The target is a DUF1127 domain-containing protein from Roseobacteraceae.

Target sequence: MEIAANTSRIETGVNASWFSAMVDGGLTKLRQFRAYRRTMDELNTLDDRELADLGLSRAMFRGIAREAALKS

Starting binder sequence: DSESEALIEALLMVIRVYREARREKRENGGPSERVIEAIRAIKSMADEAPGENGSDVVRFYYRMYKFLQRLLEEISQ

Every structure and outcome here is computed, and none comes from a measurement.

## Mutant 1

In the starting binder, Tyr18 lies against target Glu50 and hydrogen-bonds to it, while binder Arg63 rests on target Gly55. What does Y18I+R63K do?

Result: The pair is predicted to impair binding, so the starting design remains the parent. No reliable bound structure emerges. Isoleucine cannot make tyrosine's hydrogen bond, which may matter, but either substitution could be responsible.

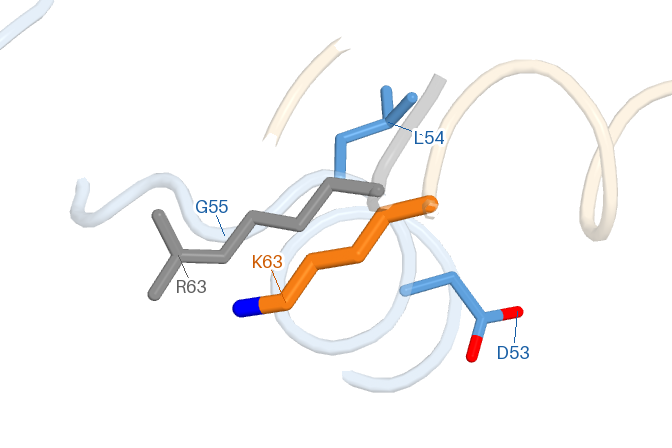
R63K near target Asp53, Leu54 and Gly55, with the old side chain gray, the new one orange and target residues blue. Dashes in these pictures mark polar contacts in a single prediction; only those that persist from model to model count as bonds in the text.

## Mutant 2

On the binder's first helix, Ala6 has no lasting target contact and Glu9 only grazes target Lys71. How does A6D+E9Q fare?

Result: It is a predicted gain and becomes the parent. Binder Asp6 stays out of contact, and Gln9 brushes target Ala68 and Lys71. Such marginal contacts do not explain the gain.

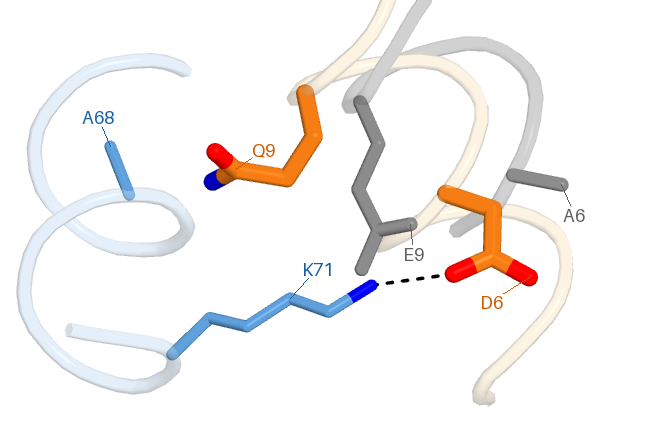
E9Q and A6D, with target Ala68 and Lys71.

## Mutant 3

Binder Arg70, on the third helix, forms a salt bridge with target Asp53. What follows from D6E+Q9H+R70M, which replaces it along with the binder's peripheral Asp6 and Gln9?

Result: Affinity is expected to fall sharply, and the parent stays. The mutant cannot be placed with confidence. Uncharged methionine cannot keep the salt bridge, a plausible cause, although the other substitutions may contribute.

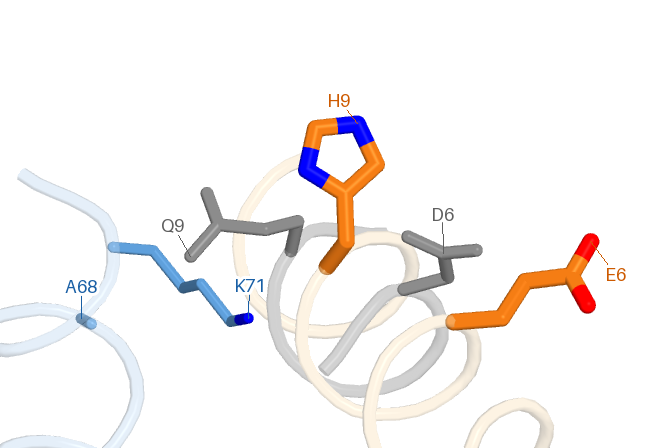
Q9H and D6E, with target Ala68 and Lys71.

## Mutant 4

Met64, on the binder's third helix, makes no consistent contact with the target. Does M64A matter?

Result: It is predicted to be harmful and is dropped. The binding mode becomes uncertain. Target contacts offer no explanation, though methionine may support the binder's own packing.

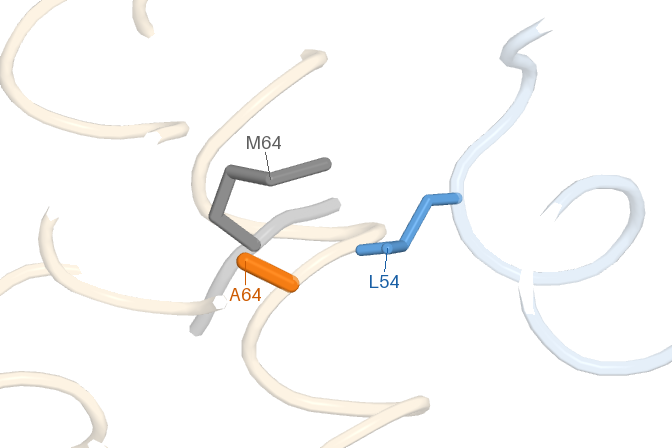
M64A, with target Leu54.

## Mutant 5

Binder Arg22, on the first helix, pairs its charge with target Glu50. What is the effect of R22F?

Result: This substitution is expected to reduce affinity and is not kept. No dependable complex is found. Phenylalanine offers a carboxylate no opposite charge, so the salt bridge probably matters.

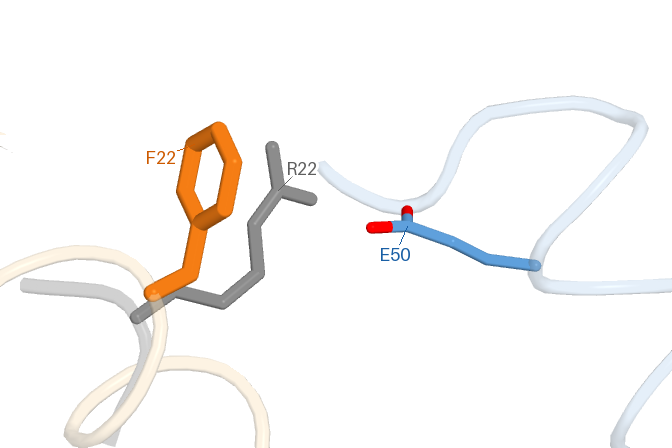
R22F, with target Glu50.

## Mutant 6

Along the binder's first helix, Ile8 touches target Glu67, Leu12 meets target Thr39 and Ile64, and Arg19 lies against target Glu42 while hydrogen-bonding to target Thr45. What happens with I8V+L12A+R19N?

Result: A large predicted loss leaves the parent in place. The mutant has no well-defined bound position. All three side chains are shorter and may no longer reach their partners, but their effects cannot be separated.

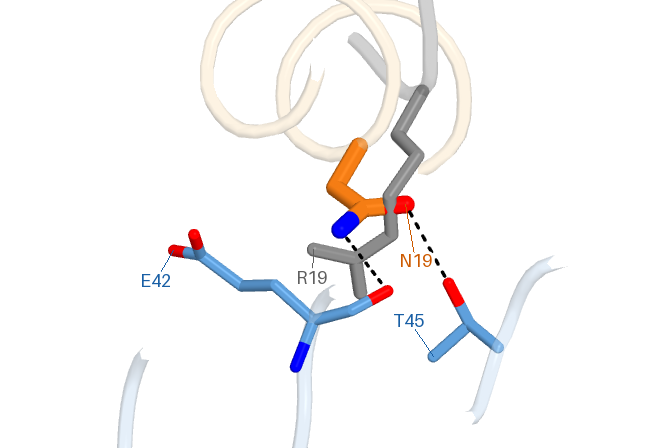
R19N, with target Glu42 and Thr45.

## Mutant 7

Ser4 sits near the binder's N-terminus, outside the interface. How does S4V compare with the parent?

Result: It is predicted to impair binding severely and is discarded. No trustworthy complex emerges, and contacts do not say why. One possibility is that beta-branched valine suits the start of a helix less well than serine.

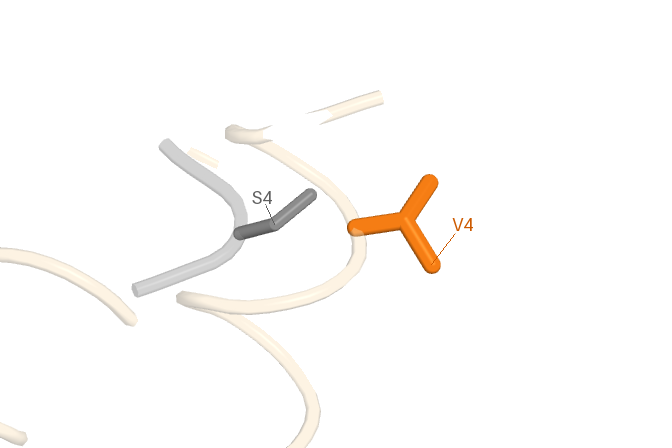
S4V, with the mutant laid onto the parent's pose and no target residue near enough to draw.

## Mutant 8

Binder Glu5 touches target Lys71 and sits near the like-charged target Glu67. Binder Asp6 has no partner, and binder Arg63 hydrogen-bonds to the backbone of target Ala52 and Asp53. What does E5N+D6E+R63Q bring?

Result: The set is predicted to be harmful, so the parent stands. Binder Asn5 still touches target Lys71 and gains a hydrogen bond to the backbone of target Glu67. The binder's Glu6 and Gln63 make no lasting contact, and its Leu12 parts from target Ile64. Losing arginine's backbone bonds may outweigh any relief of repulsion at position 5.

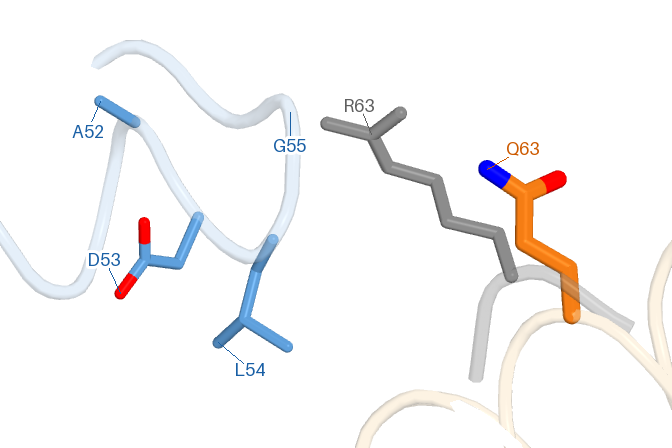
R63Q, with target Ala52, Asp53, Leu54 and Gly55.

## Mutant 9

Binder Asp6 does not steadily touch the target. What does D6W do on its own?

Result: It is a predicted loss, and aspartate stays. The bound arrangement is uncertain, and no lost contact accounts for this. Negative charge often stabilizes a helix near its N-terminus, which could favor aspartate over tryptophan.

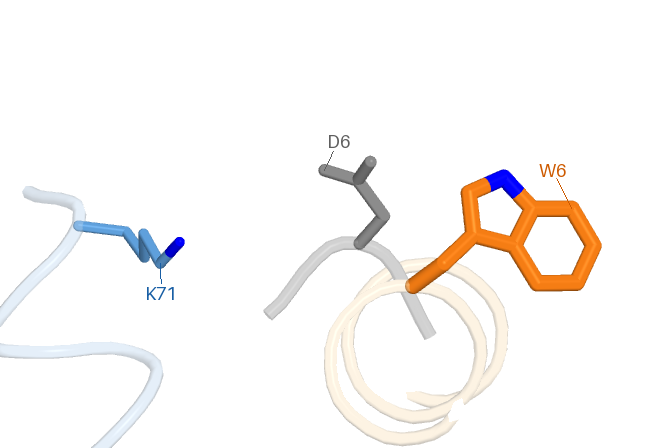
D6W, with target Lys71.

## Mutant 10

Binder Ile8 rests against target Glu67, and binder Arg22 forms a salt bridge with target Glu50. How does I8M+R22V fare?

Result: The pair is expected to reduce affinity greatly and is set aside. Its contacts cannot be modelled reliably. As with R22F, the missing positive charge is a likely factor, while methionine's share is unknown.

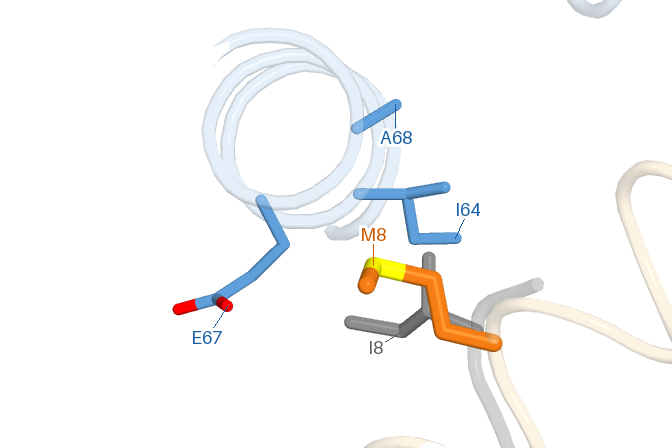
I8M, with target Ile64, Glu67 and Ala68.

## Mutant 11

Binder Glu5 lies by target Glu67 and Lys71, while binder Ile15 nestles against target Leu46 and Leu54. What comes of E5L+I15R?

Result: It is predicted to be very harmful, and the parent is retained. No clear binding mode survives. Placing a long, charged side chain against leucines is probably costly, although I15R is not tested alone.

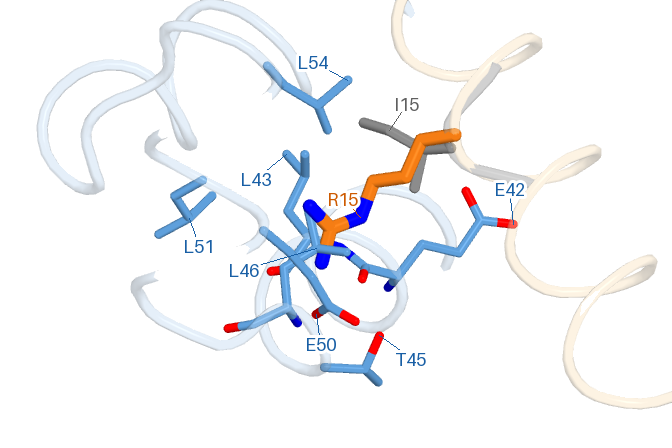
I15R laid onto the parent's pose, with target residues including Glu42, Leu46, Glu50 and Leu54.

## Mutant 12

Glu27 lies in a binder loop and has no stable target contact. What is the effect of E27P?

Result: It is predicted to improve binding, and this mutant becomes the parent. Binder Pro27 has no target partner either. Elsewhere, binder Glu5 is no longer close to target Glu67, and binder Leu12 loses touch with target Ile64. These shifts give no clear explanation; proline may help by stiffening the loop.

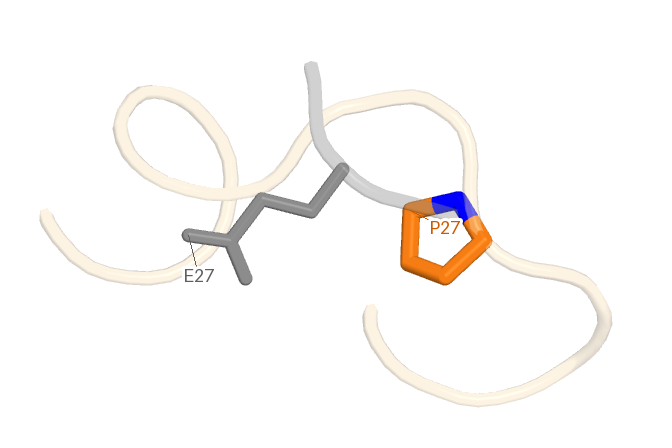
E27P, with the old binder laid onto the new pose and no target residue near enough to draw.

## Mutant 13

Binder Arg63 now hydrogen-bonds to the backbone of target Ala52 and rests on target Gly55, while binder Arg70 pairs with target Asp53. What does R63I+R70K do?

Result: The predicted loss is large, and both arginines stay. The binder shifts on the target, and neither new residue holds a contact. Lysine keeps the charge but not the salt bridge, so arginine's reach and hydrogen bonding may matter, though R63I could itself cause the shift.

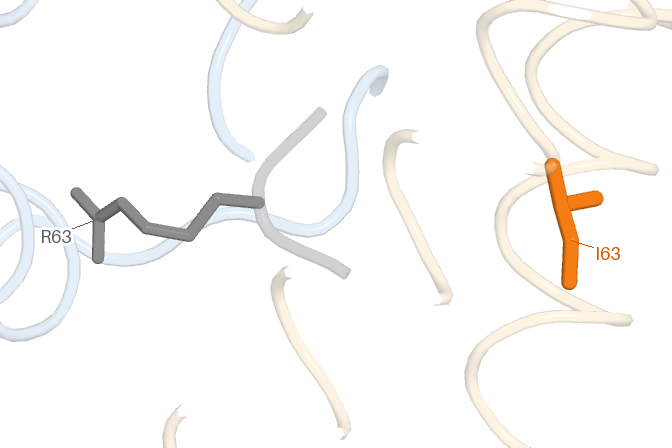
R63I, with the old binder laid onto the new pose and no target residue within drawing range.

## Mutant 14

Binder Arg22 pairs with target Glu50, and binder Phe67, on the third helix, lies against target Asp53 and Leu54. How does R22Q+F67Y compare?

Result: It is predicted to impair binding strongly and is not adopted. The complex is poorly defined. Again, losing the charge at position 22 probably hurts, and tyrosine's hydroxyl may also fit badly beside leucine.

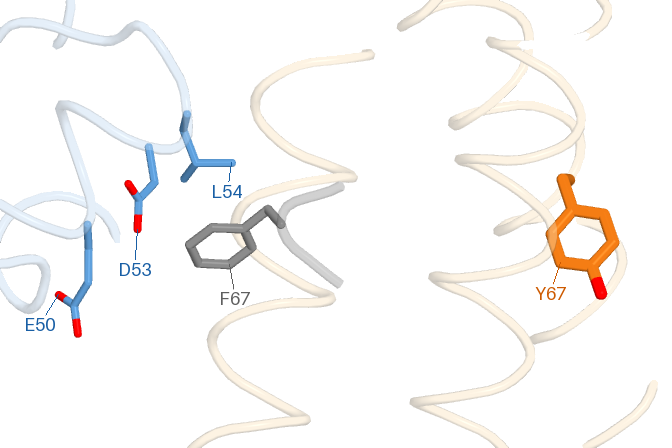
F67Y laid onto the parent's pose, with target Glu50, Asp53 and Leu54.

## Mutant 15

Binder Ile15 touches target Leu46. Binder Tyr18 lies against target Leu46 and Glu50, hydrogen-bonding to the latter, and Pro50, on the binder's second helix, has no target partner. What follows from I15V+Y18R+P50V?

Result: The set is expected to enhance affinity greatly, and all three substitutions enter the parent. Binder Arg18 still lies against target Leu46 and Glu50, but now forms a salt bridge with that glutamate and hydrogen-bonds to the side chain and backbone of target Thr45. Binder Val15 touches target Glu42 and Leu46, binder Val50 makes no contact, and binder Phe67 leaves target Asp53. Arginine seems well matched to this acidic patch, and replacing proline may steady the helix, but no single substitution can take the credit here.

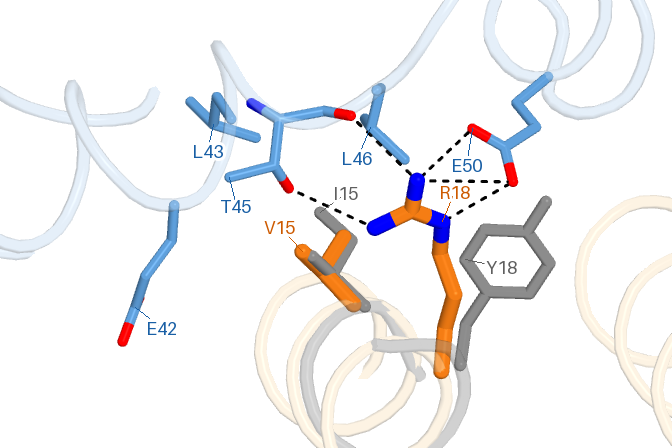
Y18R and I15V, with target Glu42, Leu43, Thr45, Leu46 and Glu50.

## Mutant 16

Binder Arg18 engages target Thr45, Leu46 and Glu50, and binder Arg19 forms a salt bridge with target Glu42. What happens with R18Y+R19K?

Result: The pair is a predicted loss, so the parent is kept. Binder Tyr18 touches and hydrogen-bonds to target Glu50, and binder Lys19 rests on target Thr45, but neither forms a salt bridge. Binder Phe67 regains target Asp53, while binder Arg63 loses its bond to that residue's backbone and binder Val15 loses target Glu42. The lost charge pairs are a likely cause, though positions 18 and 19 cannot be told apart.

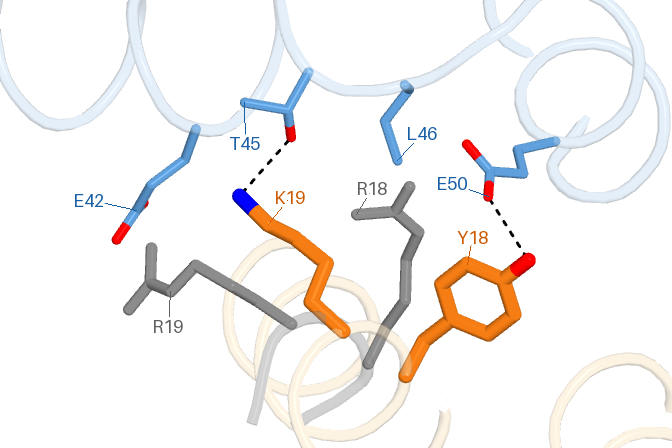
R18Y and R19K, with target Glu42, Thr45, Leu46 and Glu50.

## The final design

The best design is mutant 15, which carries A6D+E9Q+I15V+Y18R+E27P+P50V. It is predicted to bind far better than the start, with a confidently modelled interface.

Final sequence: DSESEDLIQALLMVVRVRREARREKRPNGGPSERVIEAIRAIKSMADEAVGENGSDVVRFYYRMYKFLQRLLEEISQ

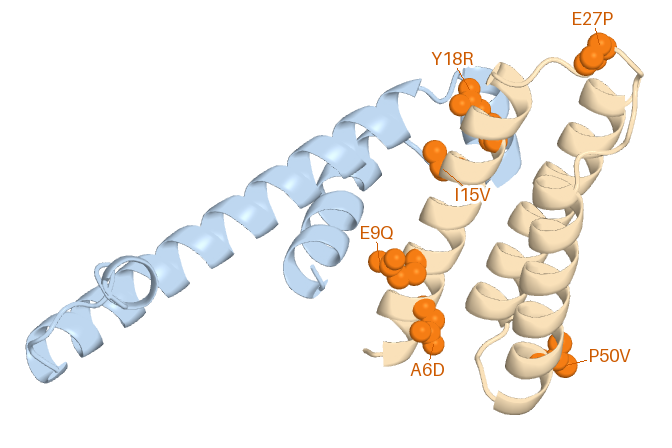
The final complex, with the target pale blue, the binder pale orange and side chains that differ from the start as orange spheres.

## What this target wants

The predictions favor a binder whose first and third helices present arginines around a nonpolar patch. Binder Arg16 and Arg19 pair with target Glu42, binder Arg18 and Arg22 with target Glu50, and binder Arg70 with target Asp53. Binder Arg63 bonds to the target backbone at Ala52 and Asp53. Every mutant that replaces one of these arginines is a predicted loss, even with lysine, although only position 22 is tested alone and position 16 is never varied.

The nonpolar patch places binder Leu11 and Phe60 on target Leu56, binder Val15 on target Leu46, and binder Phe67 on target Leu54. The binder's Ile8 and Leu12 extend it to target Glu67 and Thr39, respectively. The combined mutants suggest keeping these positions hydrophobic, avoiding charge at 15 and a very small side chain at 12.

Away from the main contacts, the predictions favor a binder with proline at loop position 27 and the Asp6 and Gln9 pair. They disfavor valine at 4, tryptophan at 6 and alanine at 64, perhaps because the binder's own fold must hold the interface in place.